Q: The target is a phage protein with this sequence: MSYDLEILAKIESGDYICIAEPRYSSPTYNLGKMFRVAMDWDFDQGTIYNVADIFENIKRGITELERQPEKYVQYEPANKWGTINDALYVLRSLRDCILEQDIDTKYLYMRW

The starting binder is a nanobody, numbered sequentially along its chain: QVQLQESGGGLVQAGGSLRLSCAASGQIFSLVGMGWFRQAPGKEREFVALINLFSGSTYYADSVQGRFTISRDNAETTVYLQMNSLKPEDTAVYYCAAGRRFDGPDADEYDYWGQGTQVTVSS

The predicted pose of the binder on its target:
């Protein structure tokens, strides 16, 4: 089981449409706790978030995994399917996708 | 679509080595997992080795751990399987596989497959 990360825009009807996917958009659920702890963000799968509200959390996750990877060894799954390095590349991919839209983050949305 | 092309199979004596290659081409933008499965006559296709194309993380079947090494070309979407200390029980058709996910060793997780390359290890 894996996530399906999407970058969304809100249209006039109030509906959300997918406008981009990160290059690494389908990380394993095995990384879920590592993501939440590193980002300090207890996200719900499927909930739509305004990127302006959580972009700092994404950046925090990247910094944590880059600078203090030893803190996150405990969150690697026992079956080895999901590593700290996997999580880092997921978050970098997500950040890069957001920046690539070249739109103020208050107009961008995402879900896990 | 993605095309996978295997090479490097053949006949080798027990204790020998072979190196398999798999080149991916086409719409390779979203590939995350790539690697090798094998199928011997009368048996189900089984996981051999997989690599995460972003992170470089690797995973091996217990039966090949320590003998086989999966690696990749950093500049291209090509993966290699170095097979050392080969045994007759390694005889199989080896299939390259690729997908958008890196989630486990289940063949059903992988969307793209090569045509296979025969490896035969004689005693």
């Amino acid at each position: 089981m894996s996530y399906d990360l999407e970058i969304l825009a809100k249209i006039e009807s109030g509906d959300y449409i997918c406008i981009a996917e990160p290059r690494y958009s389908s990380p394993t659920y095995n990384l879920g706790k590592m993501f939440r702890v590193a980002m300090d963000w207890d996200f719900d799968q499927g909930t739509i978030y305004n990127v302006a509200d959580i972009f700092e959390n994404i950046k925090r996750g990247i910094t944590e995994l880059e600078r203090q990877p030893e803190k996150y060894v405990q969150y690697e799954p026992a079956n080895k399917w999901g590593t700290i390095n996997d999580a880092l590349y997921v978050l970098r991919s997500l950040r890069d996708c957001i920046l690539e839209q070249d739109i103020d983050t208050k107009y961008l949305y995402m879900r896990w | 679509q993605v095309q996978l092309q295997e090479s490097g199979g053949g006949l080798v004596q027990a204790g020998g080595s072979l190196r398999l290659s798999c080149a991916a081409s086409g719409q390779i933008f979203s590939l995350v997992g790539m690697g090798w499965f094998r199928q011997a006559p009368g048996k189900e296709r089984e996981f051999v080795a997989l690599i995460n194309l972003f992170s470089g993380s690797t995973y091996y079947a217990d039966s090949v751990q320590g003998r086989f090494t999966i690696s990749r070309d950093n500049a291209e979407t090509t993966v290699y399987l170095q097979m050392n200390s080969l045994k007759p029980e390694d005889t199989a058709v080896y299939y390259c596989a690729a997908g958008r996910r890196f989630d486990g060793p289940d063949a059903d997780e992988y969307d793209y497959w090569g045509q296979g390359t025969q490896v035969t290890v004689s005693s």

Where do they meet?

A: The site combines the target's N-terminus, its stretch from Glu21 to Asn30, and a loop and helix from Lys80 to Tyr89. The binder's CDR1 lies against target Arg23 and Tyr24, CDR2 spans Tyr24, Trp81 and Asp86, and CDR3 reaches the N-terminus, Glu21 and Trp81. All structures and binding effects here, however plausible, are computed rather than measured. Each round is compared with the template, the best design so far.

Q: In CDR2, Ser55 hydrogen-bonds to target Asp86 and, through its backbone, to Asn85. What is the predicted verdict on S55L: tighter, looser or the same?

A: Much looser. The variant has no reliable placement on the target. Leucine probably crowds a polar spot and cannot replace the hydroxyl's bond to Asp86.

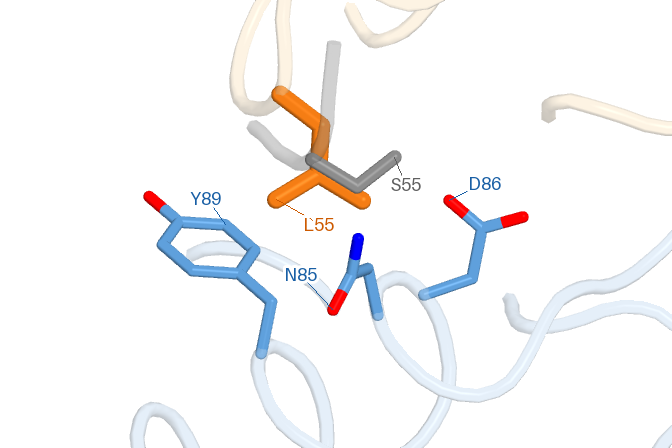
S55L beside target Asn85, Asp86 and Tyr89, with the old side chain gray, the new one orange and target residues blue. Throughout, dashed lines are the polar contacts of just the one model drawn; the description keeps to bonds found in a majority of the models.

Q: Pro105 in CDR3 rests on target Trp81. Assume P105I is introduced. Is binding predicted to drop?

A: Yes, steeply, and the complex becomes uncertain. Isoleucine is also hydrophobic, so proline's ring shape or its restraint on the loop may be what matters.

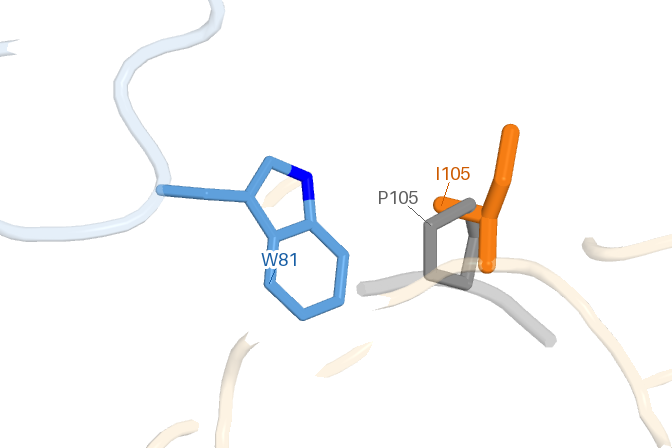
P105I beside target Trp81.

Q: Ser30 in CDR1 only grazes target Arg23. Were the binder to carry S30R, how would it fare?

A: Likely better than the template. Arg30 lies against target Glu21 and forms a salt bridge, apparently supplying reach and charge that serine lacks. S30R joins the template.

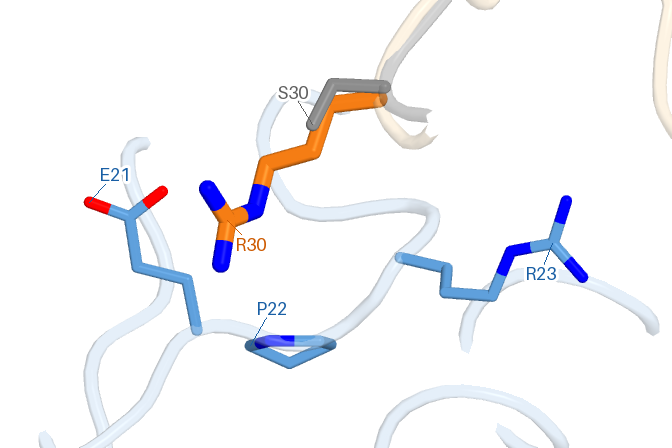
S30R with target Glu21, Pro22 and Arg23.

Q: Ser57 in CDR2 hydrogen-bonds to target Thr83 and Asp86. Should the S57L variant bind worse?

A: Yes, far worse by prediction. Leu57 touches Thr83 but makes neither bond. Binder Asn52 also loses its bond to target Tyr24, and binder Ser55 its bond to Asp86, suggesting that leucine disturbs a whole polar network.

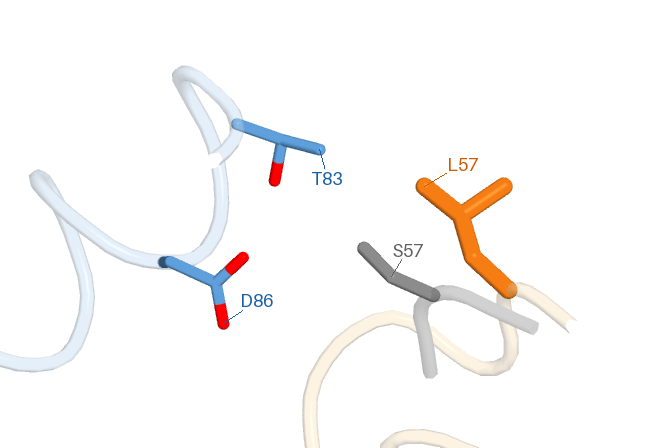
S57L with target Thr83 and Asp86.

Q: Asp103 in CDR3 hydrogen-bonds to target Thr28 and the backbone of Met1. Is complex formation predicted to be favoured or disfavoured by D103V?

A: Strongly disfavoured, with no dependable pose. Valine's side chain cannot accept hydrogen bonds, which probably leaves the target's N-terminus without its partner.

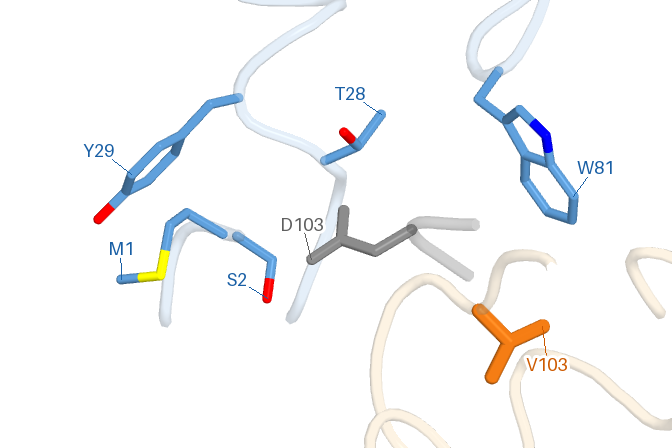
D103V laid onto the template's pose, with target Met1, Ser2, Thr28, Tyr29 and Trp81.

Q: Asn52 in CDR2 hydrogen-bonds to target Tyr24. How does N52S affect the computed favourability of binding?

A: It falls sharply, and the binder's position is unresolved. Serine is polar but may be too short to reach Tyr24.

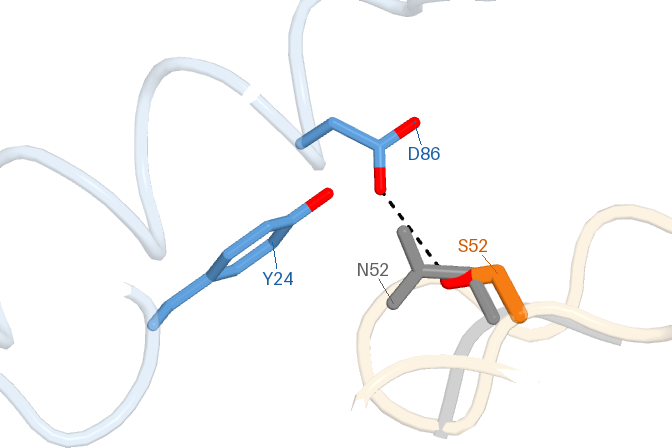
N52S with target Tyr24 and Asp86.

Q: Gly104 in CDR3 just brushes target Trp81. Is G104L predicted to be tighter, looser or the same?

A: Much looser, although Leu104 presses against Trp81 and binder Tyr59 gains a bond to target Asp86. These contacts don't explain the loss; the loop may need glycine's small size or backbone freedom.

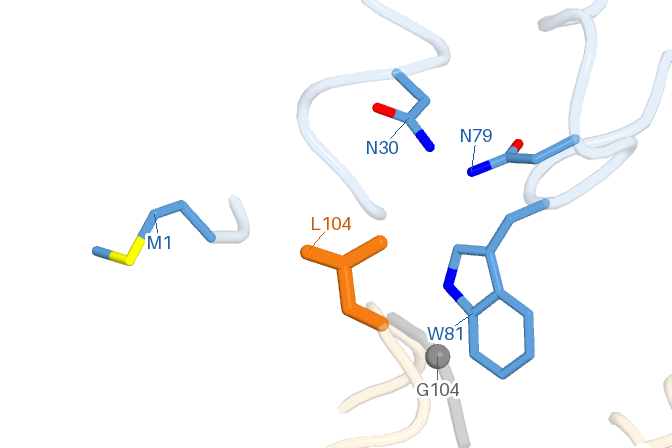
G104L with target Met1, Asn30, Asn79 and Trp81.

Q: Tyr59 in CDR2 lies against target Lys80 and Trp81, and hydrogen-bonds to the Lys80 backbone. With Y59F, is binding predicted to drop?

A: No, it stays about level. Phe59 loses the bond but still touches both residues, so the ring seems to matter more than the hydroxyl. The template keeps tyrosine.

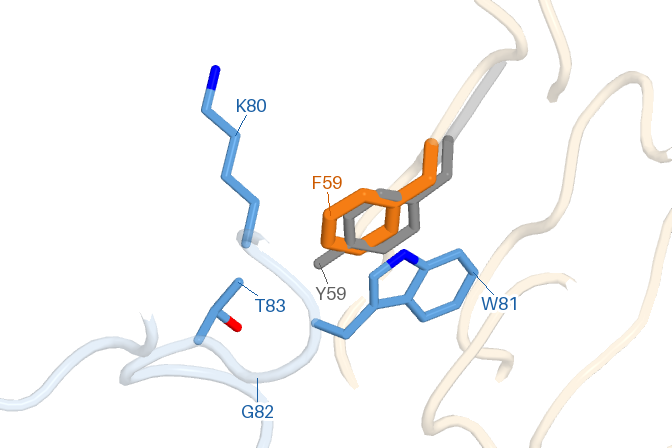
Y59F with target Lys80, Trp81, Gly82 and Thr83.

Q: Back to Asn52 and its bond to target Tyr24. How would a binder carrying N52I fare?

A: Likely worse than the template. Ile52 touches Tyr24 without bonding to it, and binder Tyr59 shifts from target Lys80 to Asp86. Since serine also falls short, the position seems to need both asparagine's reach and its polarity.

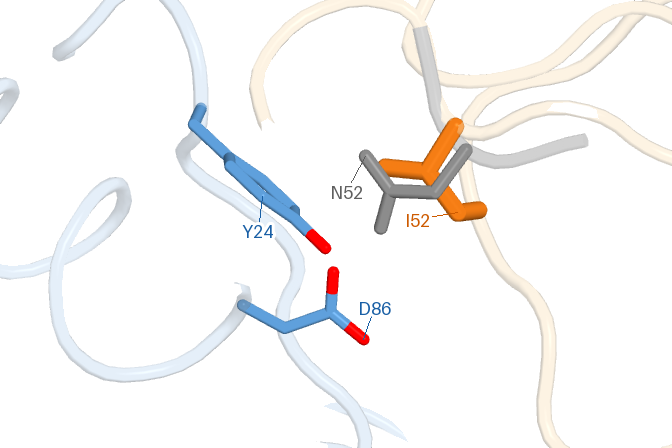
N52I with target Tyr24 and Asp86.

Q: Asp103 bonds to target Met1 and Thr28. Should we expect D103E to bind worse?

A: No, about the same. Glu103 keeps the bond to the Met1 backbone and trades the one to Thr28 for target Ser2. There seems to be room for a longer acid, but the template keeps aspartate.

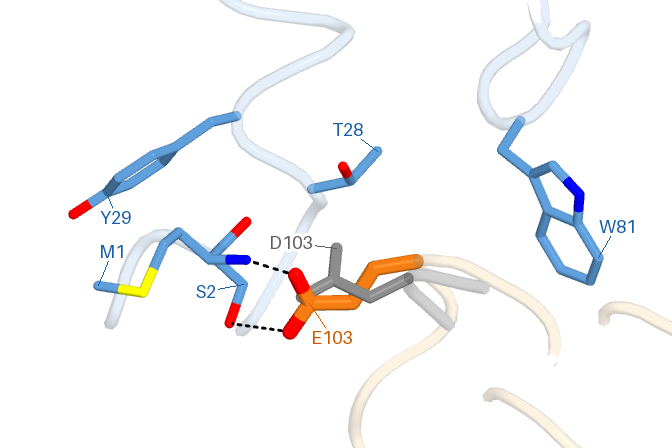
D103E with target Met1, Ser2, Thr28, Tyr29 and Trp81.

Q: D103R replaces that same partner of target Met1 and Thr28. Is the modelled complex favoured or disfavoured?

A: Heavily disfavoured, and no convincing arrangement emerges. Arginine is bulky and reverses the charge beside the target's N-terminus, which is probably positive itself.

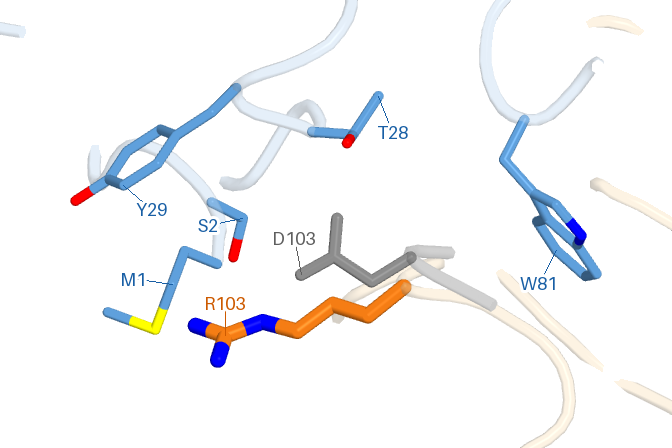
D103R laid onto the template's pose, with target Met1, Ser2, Thr28, Tyr29 and Trp81.

Q: Gly104 makes only glancing contact with target Trp81. What does G104F do to the predicted favourability of binding?

A: It goes down, though less than with leucine. Phe104 lies against Trp81, and the flat ring may fit more easily, but neither residue seems to repay the loss of glycine.

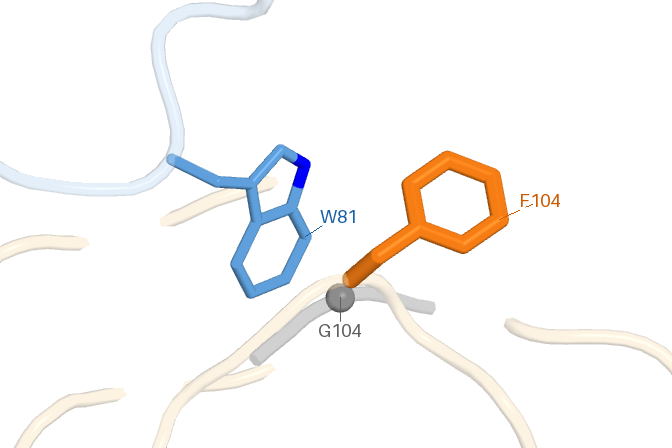
G104F beside target Trp81.

Q: What is the predicted verdict on D103K, again replacing the acid that bonds to target Met1 and Thr28?

A: Much looser, with no trustworthy pose. Of the replacements here, only glutamate holds level, which points to a need for a negatively charged hydrogen-bond acceptor.

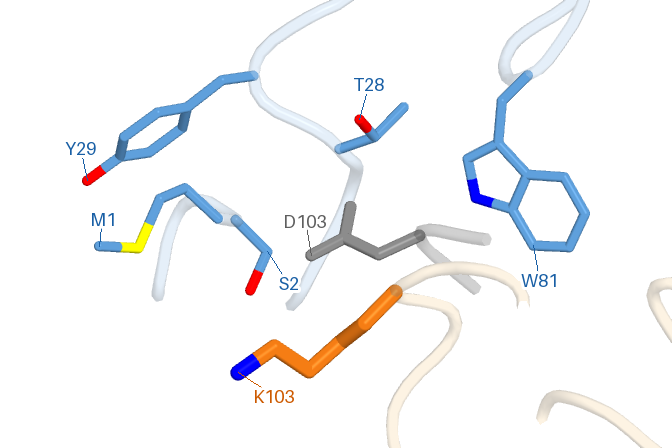
D103K with target Met1, Ser2, Thr28, Tyr29 and Trp81.

Q: Phe29 in CDR1 rests against target Arg23. Assume F29D is introduced. Is binding predicted to drop?

A: No, it is predicted to rise. Asp29 hardly reaches Arg23 and forms no salt bridge, so direct contacts don't explain the gain. Longer-range attraction to the arginine is one possibility. F29D joins S30R in the template.

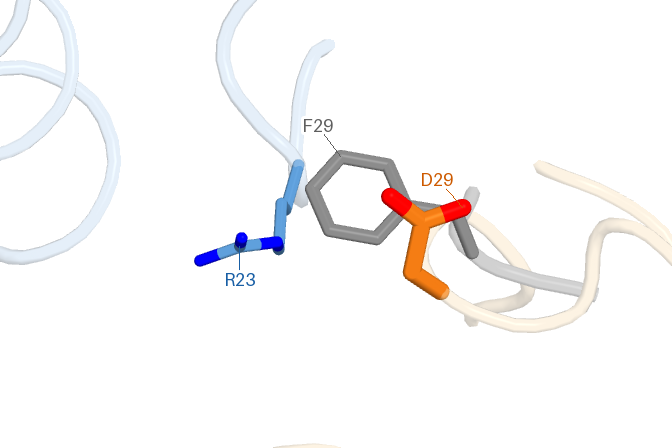
F29D beside target Arg23.

Q: Gly33, by the end of CDR1, has no lasting contact with the target. How would G33T fare?

A: Likely worse than the template. Thr33 makes no lasting contact either, so the cause may lie within the binder, perhaps in crowding or a changed loop shape.

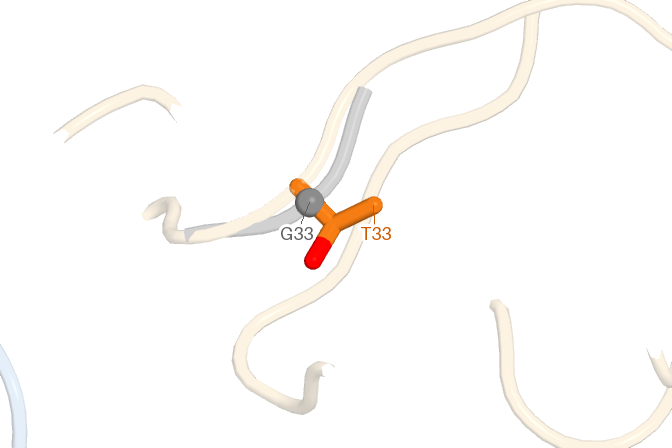
G33T, with no target residue close enough to be drawn.

Q: Val32 in CDR1 sits against target Tyr24. Should the V32P variant bind worse?

A: Yes, it is predicted to. Pro32 still touches Tyr24, while binder Arg30 gains a bond to the target's Pro22 backbone and binder Tyr59 swaps its bond from target Lys80 to Asp86. Proline's constrained backbone may alter how the binder sits.

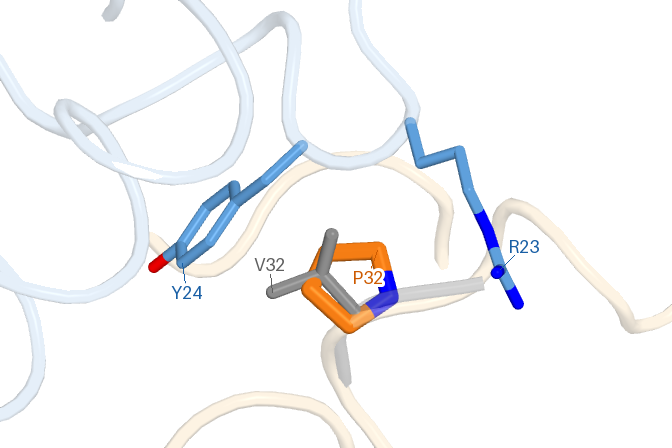
V32P with target Arg23 and Tyr24.

Q: Arg30 now touches target Arg23 as well as forming its salt bridge with Glu21. Is the predicted complex favoured or disfavoured by R30Q?

A: Disfavoured. Gln30 still touches Arg23 and hydrogen-bonds to Glu21 and the backbone of target Pro22, but neutral bonds apparently cannot match the charge pair.

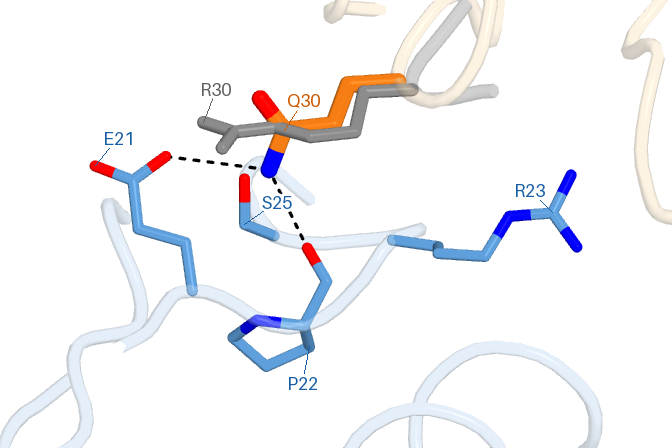
R30Q with target Glu21, Pro22, Arg23 and Ser25.

Q: R30S restores the original serine in place of that contact with target Glu21 and Arg23, while binder Asp29 stays. How is computed favourability affected?

A: It goes down a long way. Ser30 keeps no steady hold on the target. The order of arginine, then glutamine, then serine suggests that reach and positive charge both contribute.

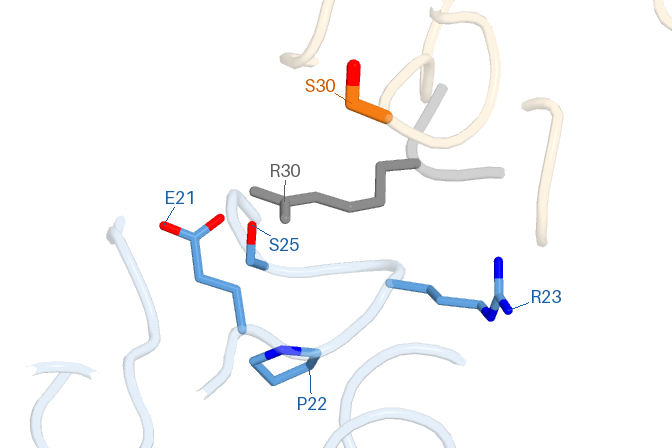
R30S with target Glu21, Pro22, Arg23 and Ser25.

Q: V32L changes the valine that sits against target Tyr24. Is the prediction tighter, looser or the same?

A: Much looser. Leu32 still touches Tyr24, and the backbones of binder Asp29 and Leu31 gain bonds to target Arg23. However, binder Arg30 loses contact with Arg23, Ser55 no longer nestles against target Asn85, and Tyr59 loses its bond to target Lys80. The longer side chain may push the binder out of register.

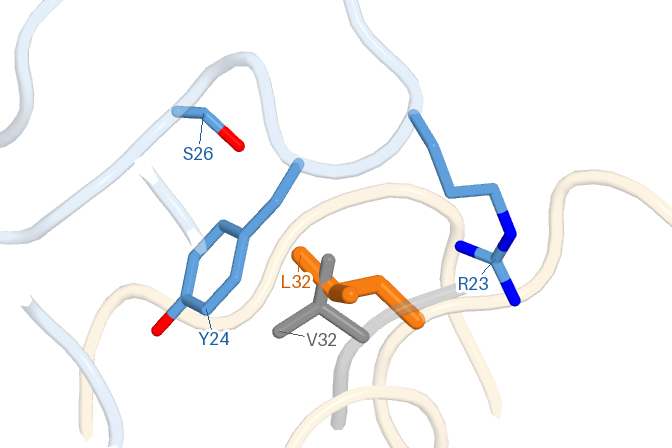
V32L with target Arg23, Tyr24 and Ser26.

Q: Which design comes out best overall?

A: The one carrying S30R and F29D, predicted to bind far better than the start, with a confidently modelled interface. Its sequence is: QVQLQESGGGLVQAGGSLRLSCAASGQIDRLVGMGWFRQAPGKEREFVALINLFSGSTYYADSVQGRFTISRDNAETTVYLQMNSLKPEDTAVYYCAAGRRFDGPDADEYDYWGQGTQVTVSS

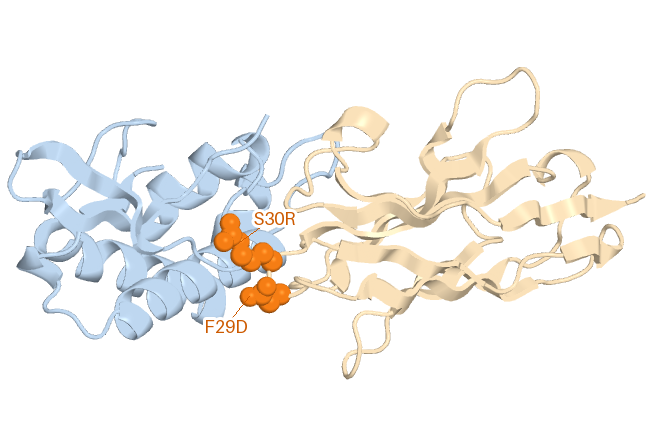
The final complex, with the target pale blue, the binder pale orange and the side chains that differ from the start as orange spheres.

Q: What does this target want from a binder?

A: The predictions favour matched charges: arginine at binder position 30 for target Glu21, and aspartate or glutamate at 103 for the target's N-terminus. Aspartate is preferred to phenylalanine at 29, for less certain reasons. In CDR2 they favour the small polar Asn52, Ser55 and Ser57, facing target Tyr24 and Asp86. Compact Val32 suits target Tyr24, while Pro105 and either tyrosine or phenylalanine at 59 suit target Trp81. Binder Leu50, Phe54, Arg100, Arg101 and Phe102 also form part of the interface, but no substitution tests them.

The predictions argue against hydrophobic replacements in the polar CDR2 cluster, a shorter residue at 52, valine or positive charge at 103, and leucine or proline at 32. They also favour keeping Pro105 and the glycines at 33 and 104, even though bulkier residues at 104 add contact with the target.